# A nanobody against a ribosome-associated protein of the HPF/RaiA family

The target was an HPF/RaiA family ribosome-associated protein from a Deltaproteobacteria bacterium.

Target sequence: MVTSGKRDGVVVDAPRNASPRQQEELGAFARHCIHRIEKELGTHDRWAIRISTTASGYTSYVEVHHLGVMLEMSGTGADGELATLDAMVRVEQLLRERRG

Starting nanobody, numbered sequentially: QVQLVESGGGLVQAGDSLRLSCAASGRTSSLKGTAWFRQAPGKEREFVAAIYFIDGARYYADSVRGRFTISKDNAKNTVNLRMNSLKSEDTAIYYCAASTEVLGFEDLTSESFDYWGQGTQVTVSS

Predicted structure:
Amino acid sequence: MVTSGKRDGVVVDAPRNASPRQQEELGAFARHCIHRIEKELGTHDRWAIRISTTASGYTSYVEVHHLGVMLEMSGTGADGELATLDAMVRVEQLLRERRG
Amino acid sequence: QVQLVESGGGLVQAGDSLRLSCAASGRTSSLKGTAWFRQAPGKEREFVAAIYFIDGARYYADSVRGRFTISKDNAKNTVNLRMNSLKSEDTAIYYCAASTEVLGFEDLTSESFDYWGQGTQVTVSS
């Protein structure tokens, strides 16, 4: 398991075959998505992103941890950023729909 | 009207795996998601896991994260809970519940779910 550290309550675990530059780019992209979501929809206790390769591309698993519960959403794409974007859009939509 | 029926409970040893199923029947088109709750003797019913049908979002209580997996079988119209690495603390009656709304973190409580099954006993011996 490889982690990028926890500078702001966000952990990004890039695929093990990713270059250091790719790992940094994936981390920055994920944090950008989280920042946008949190600016509009409120903060959560912790986020974790794990990206893995599959035979057909990439899968990104986004975890949102809040109030002793973990929400998991996955996304797919041709690379790690696209897979992460797919998952993040789904998380954002879910968080917007749960008003109450 | 929706009816939920749980199955798959039983007596197992610590470390074992078990699979629970929740079959939904009736007017199920209004359901947005299905959850599992559990209640141990002398304790309040507590949230275990949930899955929402349209986007496949999954929620897990921290106490089961990494050990339990919730999934939906659309062909059978069932929601399943695979429970791995069972501990004596997992001993409880497990209930299936369903909601007609998308619920957030704050709303994963028994009062927020519209339909309930009768429960299935899971007993984990050491």

All structures and binding outcomes here were computed, not measured.

## The CDR2 and CDR3 contacts

The first variant, p.Val102Trp/p.Phe105Thr, changed the binder's Val102, which lay against target Leu94, and Phe105, which nestled among target His44, Val64, His66, Val69 and Leu71. Predicted affinity fell sharply. Trp102 lay against target Arg98 instead, and Thr105 kept only His66 and Val69. Threonine was probably too small for this largely nonpolar patch, though the tryptophan may have contributed.

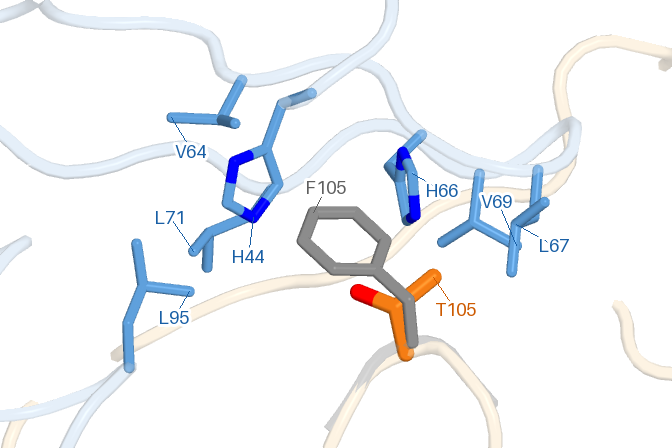
The p.Phe105Thr substitution near target His66, Val69 and Leu71, with the old side chain gray, the new one orange and the target's residues blue. Dashes in these pictures mark polar contacts in a single prediction; the text goes by what most predictions agree on, which may be fewer bonds.

In p.Ala57Tyr/p.Glu106Gly, the original alanine touched target Met73 and Leu94, while the glutamate touched Leu67 and formed a salt bridge with Arg98. Predicted affinity was far lower, and no reliable complex emerged. Crowding by tyrosine was one plausible cause.

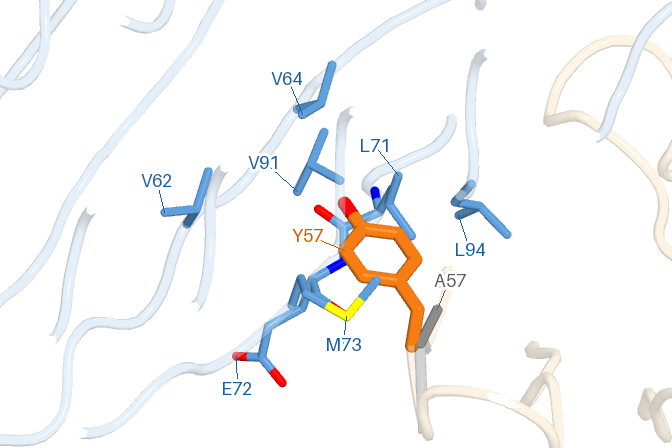
The p.Ala57Tyr substitution, laid onto the earlier pose, near target Met73 and Leu94.

Next, p.Tyr59Glu/p.Leu103Glu replaced a ring resting on target Val69, Leu71 and Leu94 and a leucine grazing Arg98. Predicted affinity dropped steeply, again without a dependable pose. A carboxylate would be costly to bury against those nonpolar residues, but either glutamate could have been responsible.

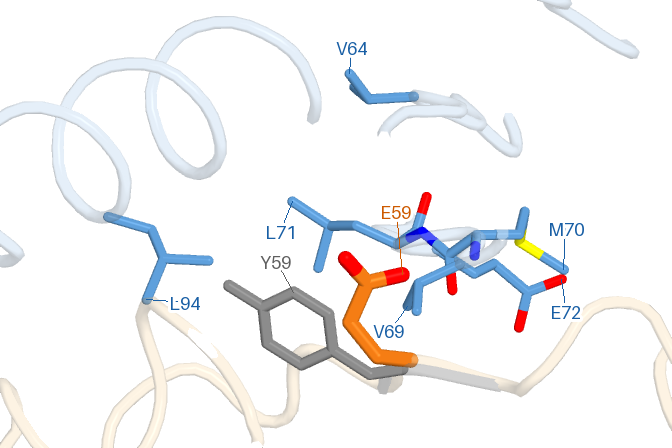
The p.Tyr59Glu substitution, laid onto the earlier pose, near target Val69, Leu71 and Leu94.

## Position 55 and the target's Met73

The binder's Asp55 leaned on target Met73 and its Leu103 brushed Arg98; p.Asp55Ser/p.Leu103Val shortened both. Predicted affinity was essentially unchanged. Ser55 skimmed target Met73 and Leu94, and Val103 reached Arg99, suggesting that neither original side chain was essential.

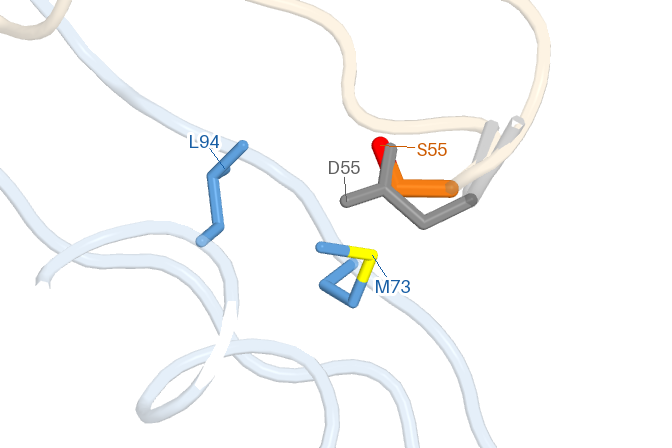
The p.Asp55Ser substitution beside target Met73 and Leu94.

The variant p.Gly33Ala/p.Asp55Ser changed the same Met73 contact along with a CDR1 glycine that had no steady partner. Predicted affinity again held level. Ser55 rested on target Met73 and Ala33 stayed clear, so the charge at position 55 seemed dispensable.

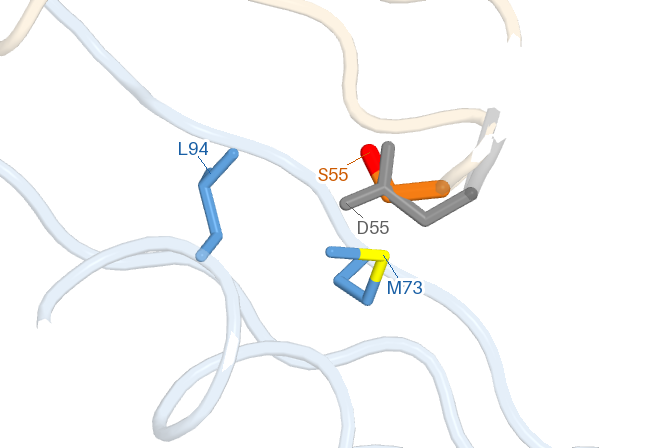
The p.Asp55Ser substitution near target Met73 and Leu94.

With p.Asp55Gly/p.Glu106Gly, the binder shed the side chains that met target Met73 and, in CDR3, Leu67 and Arg98. There was little change in predicted affinity. Gly55 grazed target Met73 and Arg90, and Gly106 only Leu67. The salt bridge was apparently expendable, which pointed to Tyr57 as the problem in the earlier Gly106 variant.

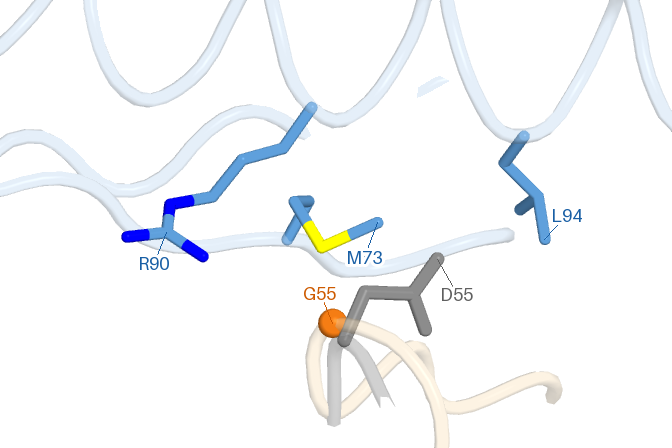
The p.Asp55Gly substitution near target Met73, Arg90 and Leu94.

In p.Asp55Gly/p.Leu108Gln, the residues replaced had touched target Met73 and Val69, respectively. Predicted affinity stayed about the same, and the starting design remained the incumbent. Gly55 only brushed Met73 and Gln108 found no steady partner, so both positions looked peripheral.

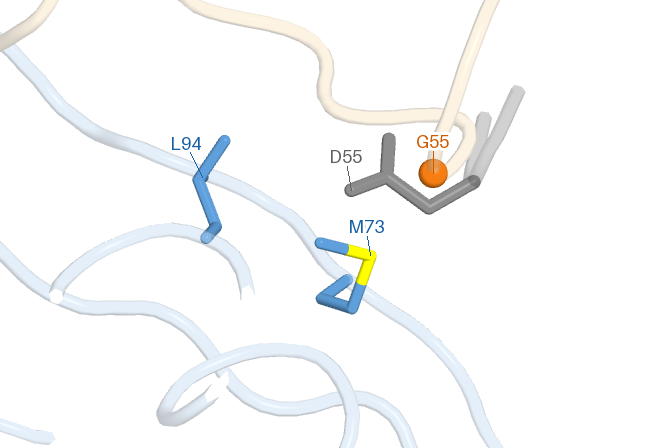
The p.Asp55Gly substitution beside target Met73 and Leu94.

## The target's strand and neighboring helix

The variant p.Tyr59Gln/p.Phe105Met replaced two aromatic residues that shared target Val69 and Leu71. Predicted affinity was much lower. Gln59 kept only Leu71, while Met105 held His66, Val69 and Leu71 but lost His44 and Val64. Flexible chains probably covered this surface less well than rings.

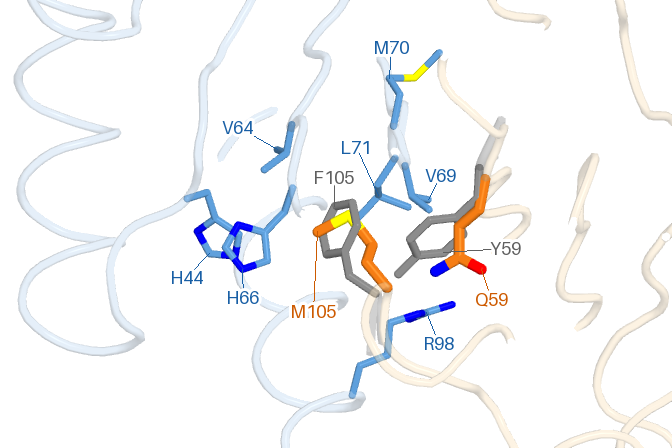
The p.Tyr59Gln/p.Phe105Met substitutions near target His66, Val69 and Leu71.

In p.Arg58Tyr/p.Tyr59Gln, the same tyrosine changed alongside Arg58, whose backbone hydrogen-bonded to that of target Glu72. Predicted affinity was lower. Tyr58 preserved the backbone bond, and Gln59 touched target Val69 and Leu71 but missed Leu94. Reduced nonpolar packing was a likely cause, though losing the arginine may also have mattered.

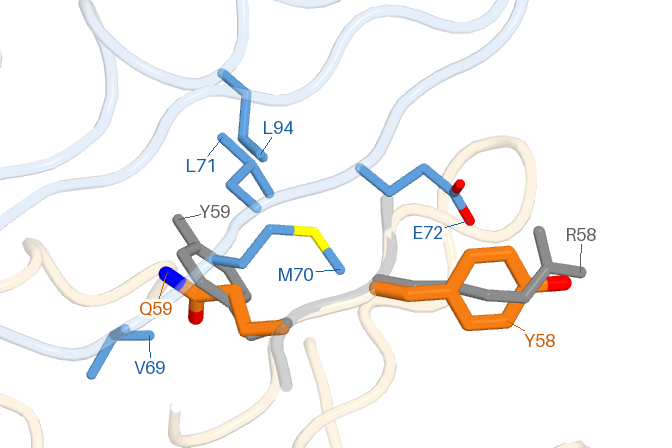
The p.Arg58Tyr/p.Tyr59Gln substitutions near target Val69, Leu71, Glu72 and Leu94.

The variant p.Asp55Asn/p.Ser112Phe altered the aspartate on target Met73 and a serine with no steady contact. Predicted affinity rose, making this the incumbent. Asn55 kept Met73 and hydrogen-bonded to target Gln93 and the Arg90 backbone, while Phe112 lay against Arg99. An amide can donate hydrogen bonds and a ring can stack on arginine, so either might have helped.

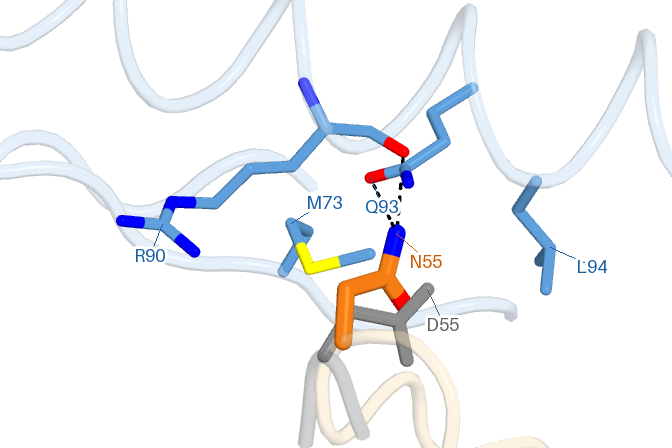
The p.Asp55Asn substitution among target Met73, Arg90, Gln93 and Leu94.

On that background, p.Arg58Lys/p.Glu106Tyr replaced the backbone partner of target Glu72 and a glutamate now only grazing Leu67. Predicted affinity declined. Lys58 kept the backbone bond, and Tyr106 touched target Leu67 and hydrogen-bonded to His66, so the contacts did not explain the decline.

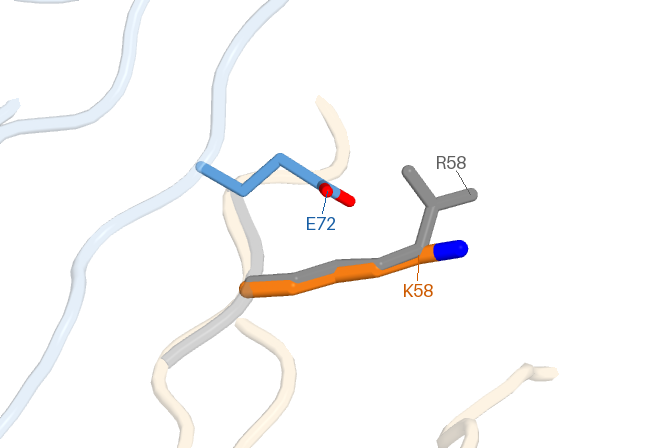
The p.Arg58Lys substitution beside target Glu72.

In p.Tyr59Trp/p.Leu108Gly, the tyrosine had covered target Val69, Leu71 and Leu94, and the leucine had skimmed Val69. The drop in predicted affinity was large. Trp59 kept the tyrosine's partners and Gly108 had none, but the binder's Asn55, Ala57 and Val102 lost contacts with target Arg90, Leu94 and Arg99, respectively. The larger ring may have displaced its neighbors, or glycine may have loosened CDR3.

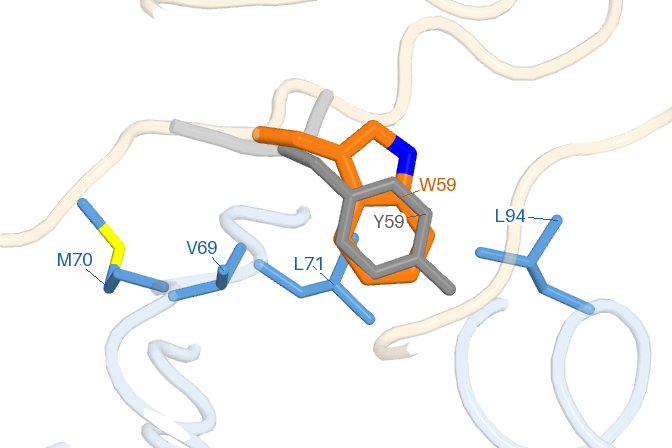
The p.Tyr59Trp substitution against target Val69, Leu71 and Leu94.

The variant p.Tyr52Lys/p.Phe105Gly changed a tyrosine grazing target Leu94 and the phenylalanine in the patch around Val69 and Leu71. Predicted affinity plunged, and the model found no convincing pose. Glycine presumably left the patch empty, while lysine may have brought charge near Leu94.

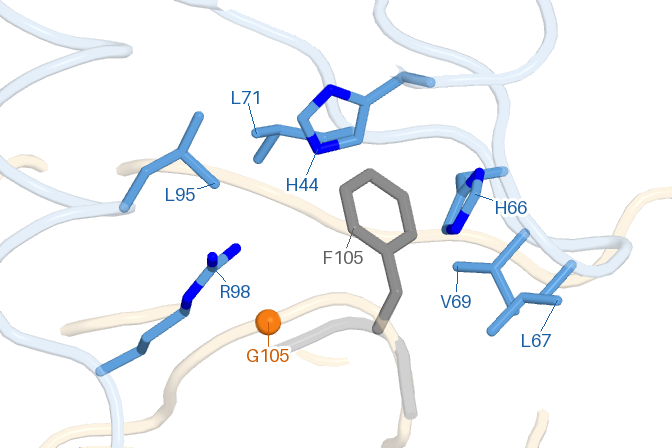
The p.Phe105Gly substitution, laid onto the earlier pose, near target His66, Val69 and Leu71.

Before p.Ala57Leu/p.Leu103Glu, the alanine sat against target Met73 and Leu94 and the leucine against Arg99. Predicted affinity was far lower, with no trustworthy pose. Both a bulkier residue 57 and Glu103 had accompanied such a result before, so neither could be singled out.

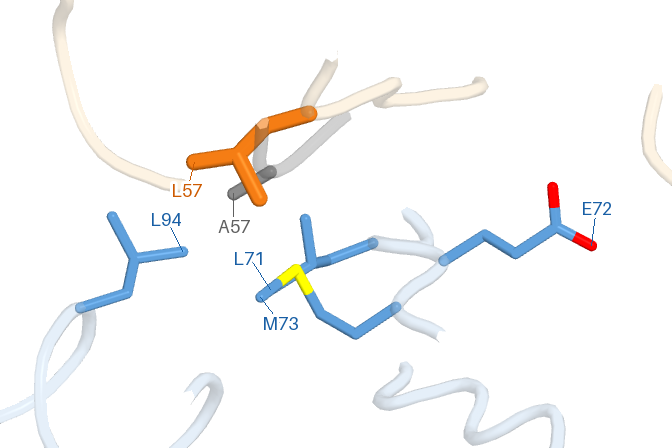
The p.Ala57Leu substitution near target Leu71, Glu72, Met73 and Leu94.

## The target's C-terminal end and the CDR2 edge

In p.Val102Asp/p.Glu106Tyr, the valine had touched target Leu94, Glu97 and Arg98 and made a backbone bond with Arg99; the glutamate had brushed Leu67. Predicted affinity was higher, and this variant became the incumbent. Asp102 made a backbone hydrogen bond to target Arg98, and Tyr106 lay on Glu97. The binder's Tyr52 settled on Leu94, and its Phe105 gained Leu95 and a backbone bond to Leu94, although Phe47, Asn55 and Ala57 lost contacts. The gain may have come from this broader rearrangement, with an acid suiting the arginine-rich tail.

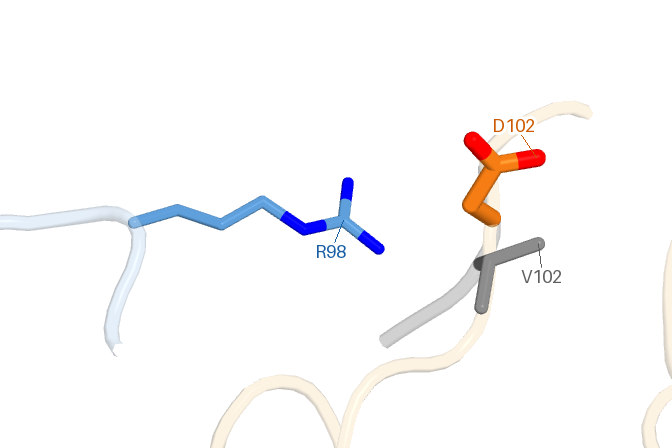
The p.Val102Asp substitution beside target Arg98, with the old binder laid onto the new pose.

From there, p.Arg58Lys/p.Leu103Val changed an arginine that now also formed a salt bridge with target Glu72, and a leucine skimming Leu94 and Arg98. Predicted affinity fell a long way. Val103 made the same light contacts and Lys58 kept the backbone bond, but the salt bridge vanished and the binder's Tyr52 left Leu94. Both Lys58 variants had now lost ground, hinting that positive charge alone could not replace arginine.

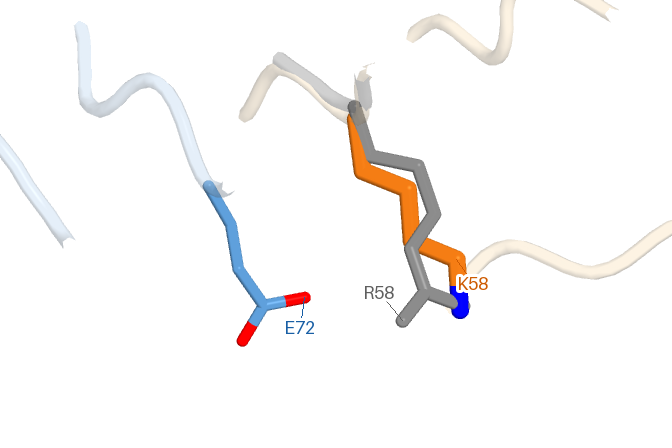
The p.Arg58Lys substitution next to target Glu72.

The variant p.Tyr52His/p.Tyr106Phe replaced the tyrosines resting on target Leu94 and Glu97. Lower predicted affinity followed. His52 had no steady contact, Phe106 only grazed its surroundings, and the binder's Asp102 and Asp107 both lost their links to target Arg98. Either tyrosine may have been steadying that arrangement.

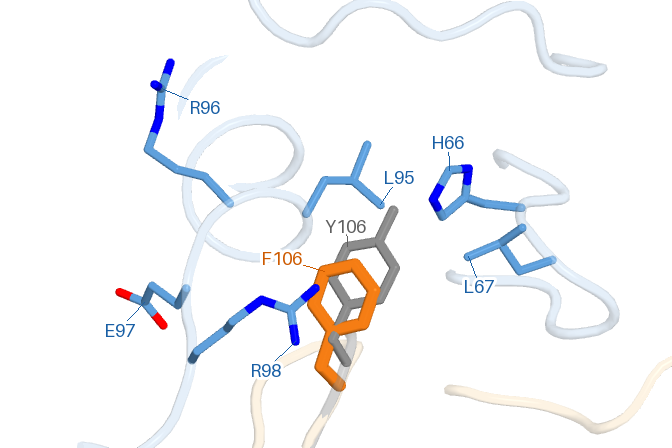
The p.Tyr106Phe substitution near target His66, Leu67, Leu95 and Glu97.

In p.Ala57Tyr/p.Asp102Glu, the alanine had lightly touched target Leu71, Glu72, Met73 and Leu94, and the aspartate had made its backbone bond to Arg98. Predicted affinity was much lower. Tyr57 lay on Met73 and Leu94, but the binder's Tyr52 and Asn55 lost their packing and Arg58 its backbone bond. Glu102 merely grazed Arg98. The added bulk at position 57 plausibly pried CDR2 away.

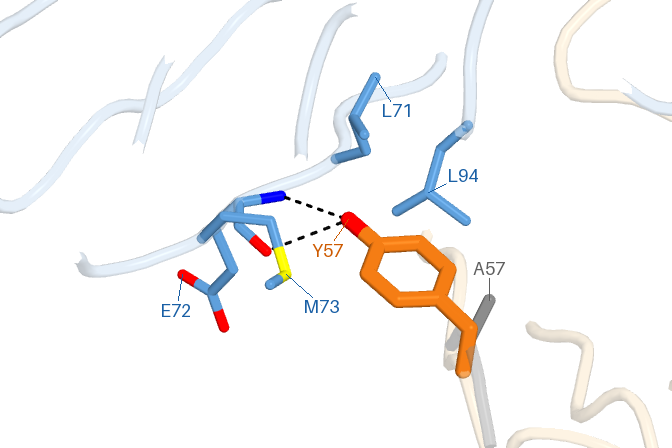
The p.Ala57Tyr substitution near target Met73 and Leu94, with the old binder laid onto the new pose.

The variant p.Asn55Asp/p.Ser110Val restored aspartate where asparagine touched target Met73 and changed a serine with no steady partner. Predicted affinity scarcely moved, and the incumbent stayed. Asp55 kept Met73 and Val110 remained clear of the target, suggesting that the amide mattered little in this background.

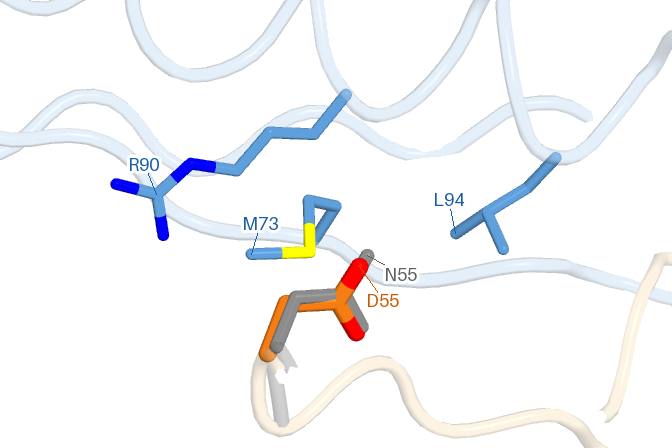
The p.Asn55Asp substitution near target Met73, Arg90 and Leu94.

## The interface as a whole

The best design carried p.Asp55Asn/p.Val102Asp/p.Glu106Tyr/p.Ser112Phe, with higher predicted affinity than the start and a confidently modelled interface.

Its sequence: QVQLVESGGGLVQAGDSLRLSCAASGRTSSLKGTAWFRQAPGKEREFVAAIYFINGARYYADSVRGRFTISKDNAKNTVNLRMNSLKSEDTAIYYCAASTEDLGFYDLTSEFFDYWGQGTQVTVSS

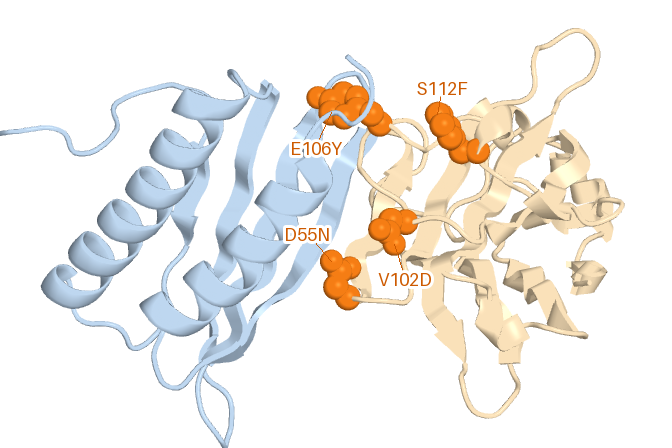
The whole final complex, with the target pale blue, the binder pale orange and the side chains that differ from the start as orange spheres.

The predictions favored a binder whose Arg58, Tyr60 and Asp62 paired backbone to backbone with target Glu72, Met70 and Gly68, and whose Tyr59 and Phe105 covered target Val69 and Leu71. Around that core, they favored Tyr52 on target Leu94, arginine at 58 for the Glu72 salt bridge, and a small residue at 57. Toward the target's C terminus, the preferred design placed Asp102 and Asp107 by Arg98, Tyr106 on Glu97 and Phe112 on Arg99. Position 55 tolerated several small or polar residues.

Because substitutions came in pairs, individual effects remained inferences. Even so, the predictions argued against replacing Tyr52, Arg58, Tyr59 or Phe105, enlarging Ala57, or putting glutamate at 103.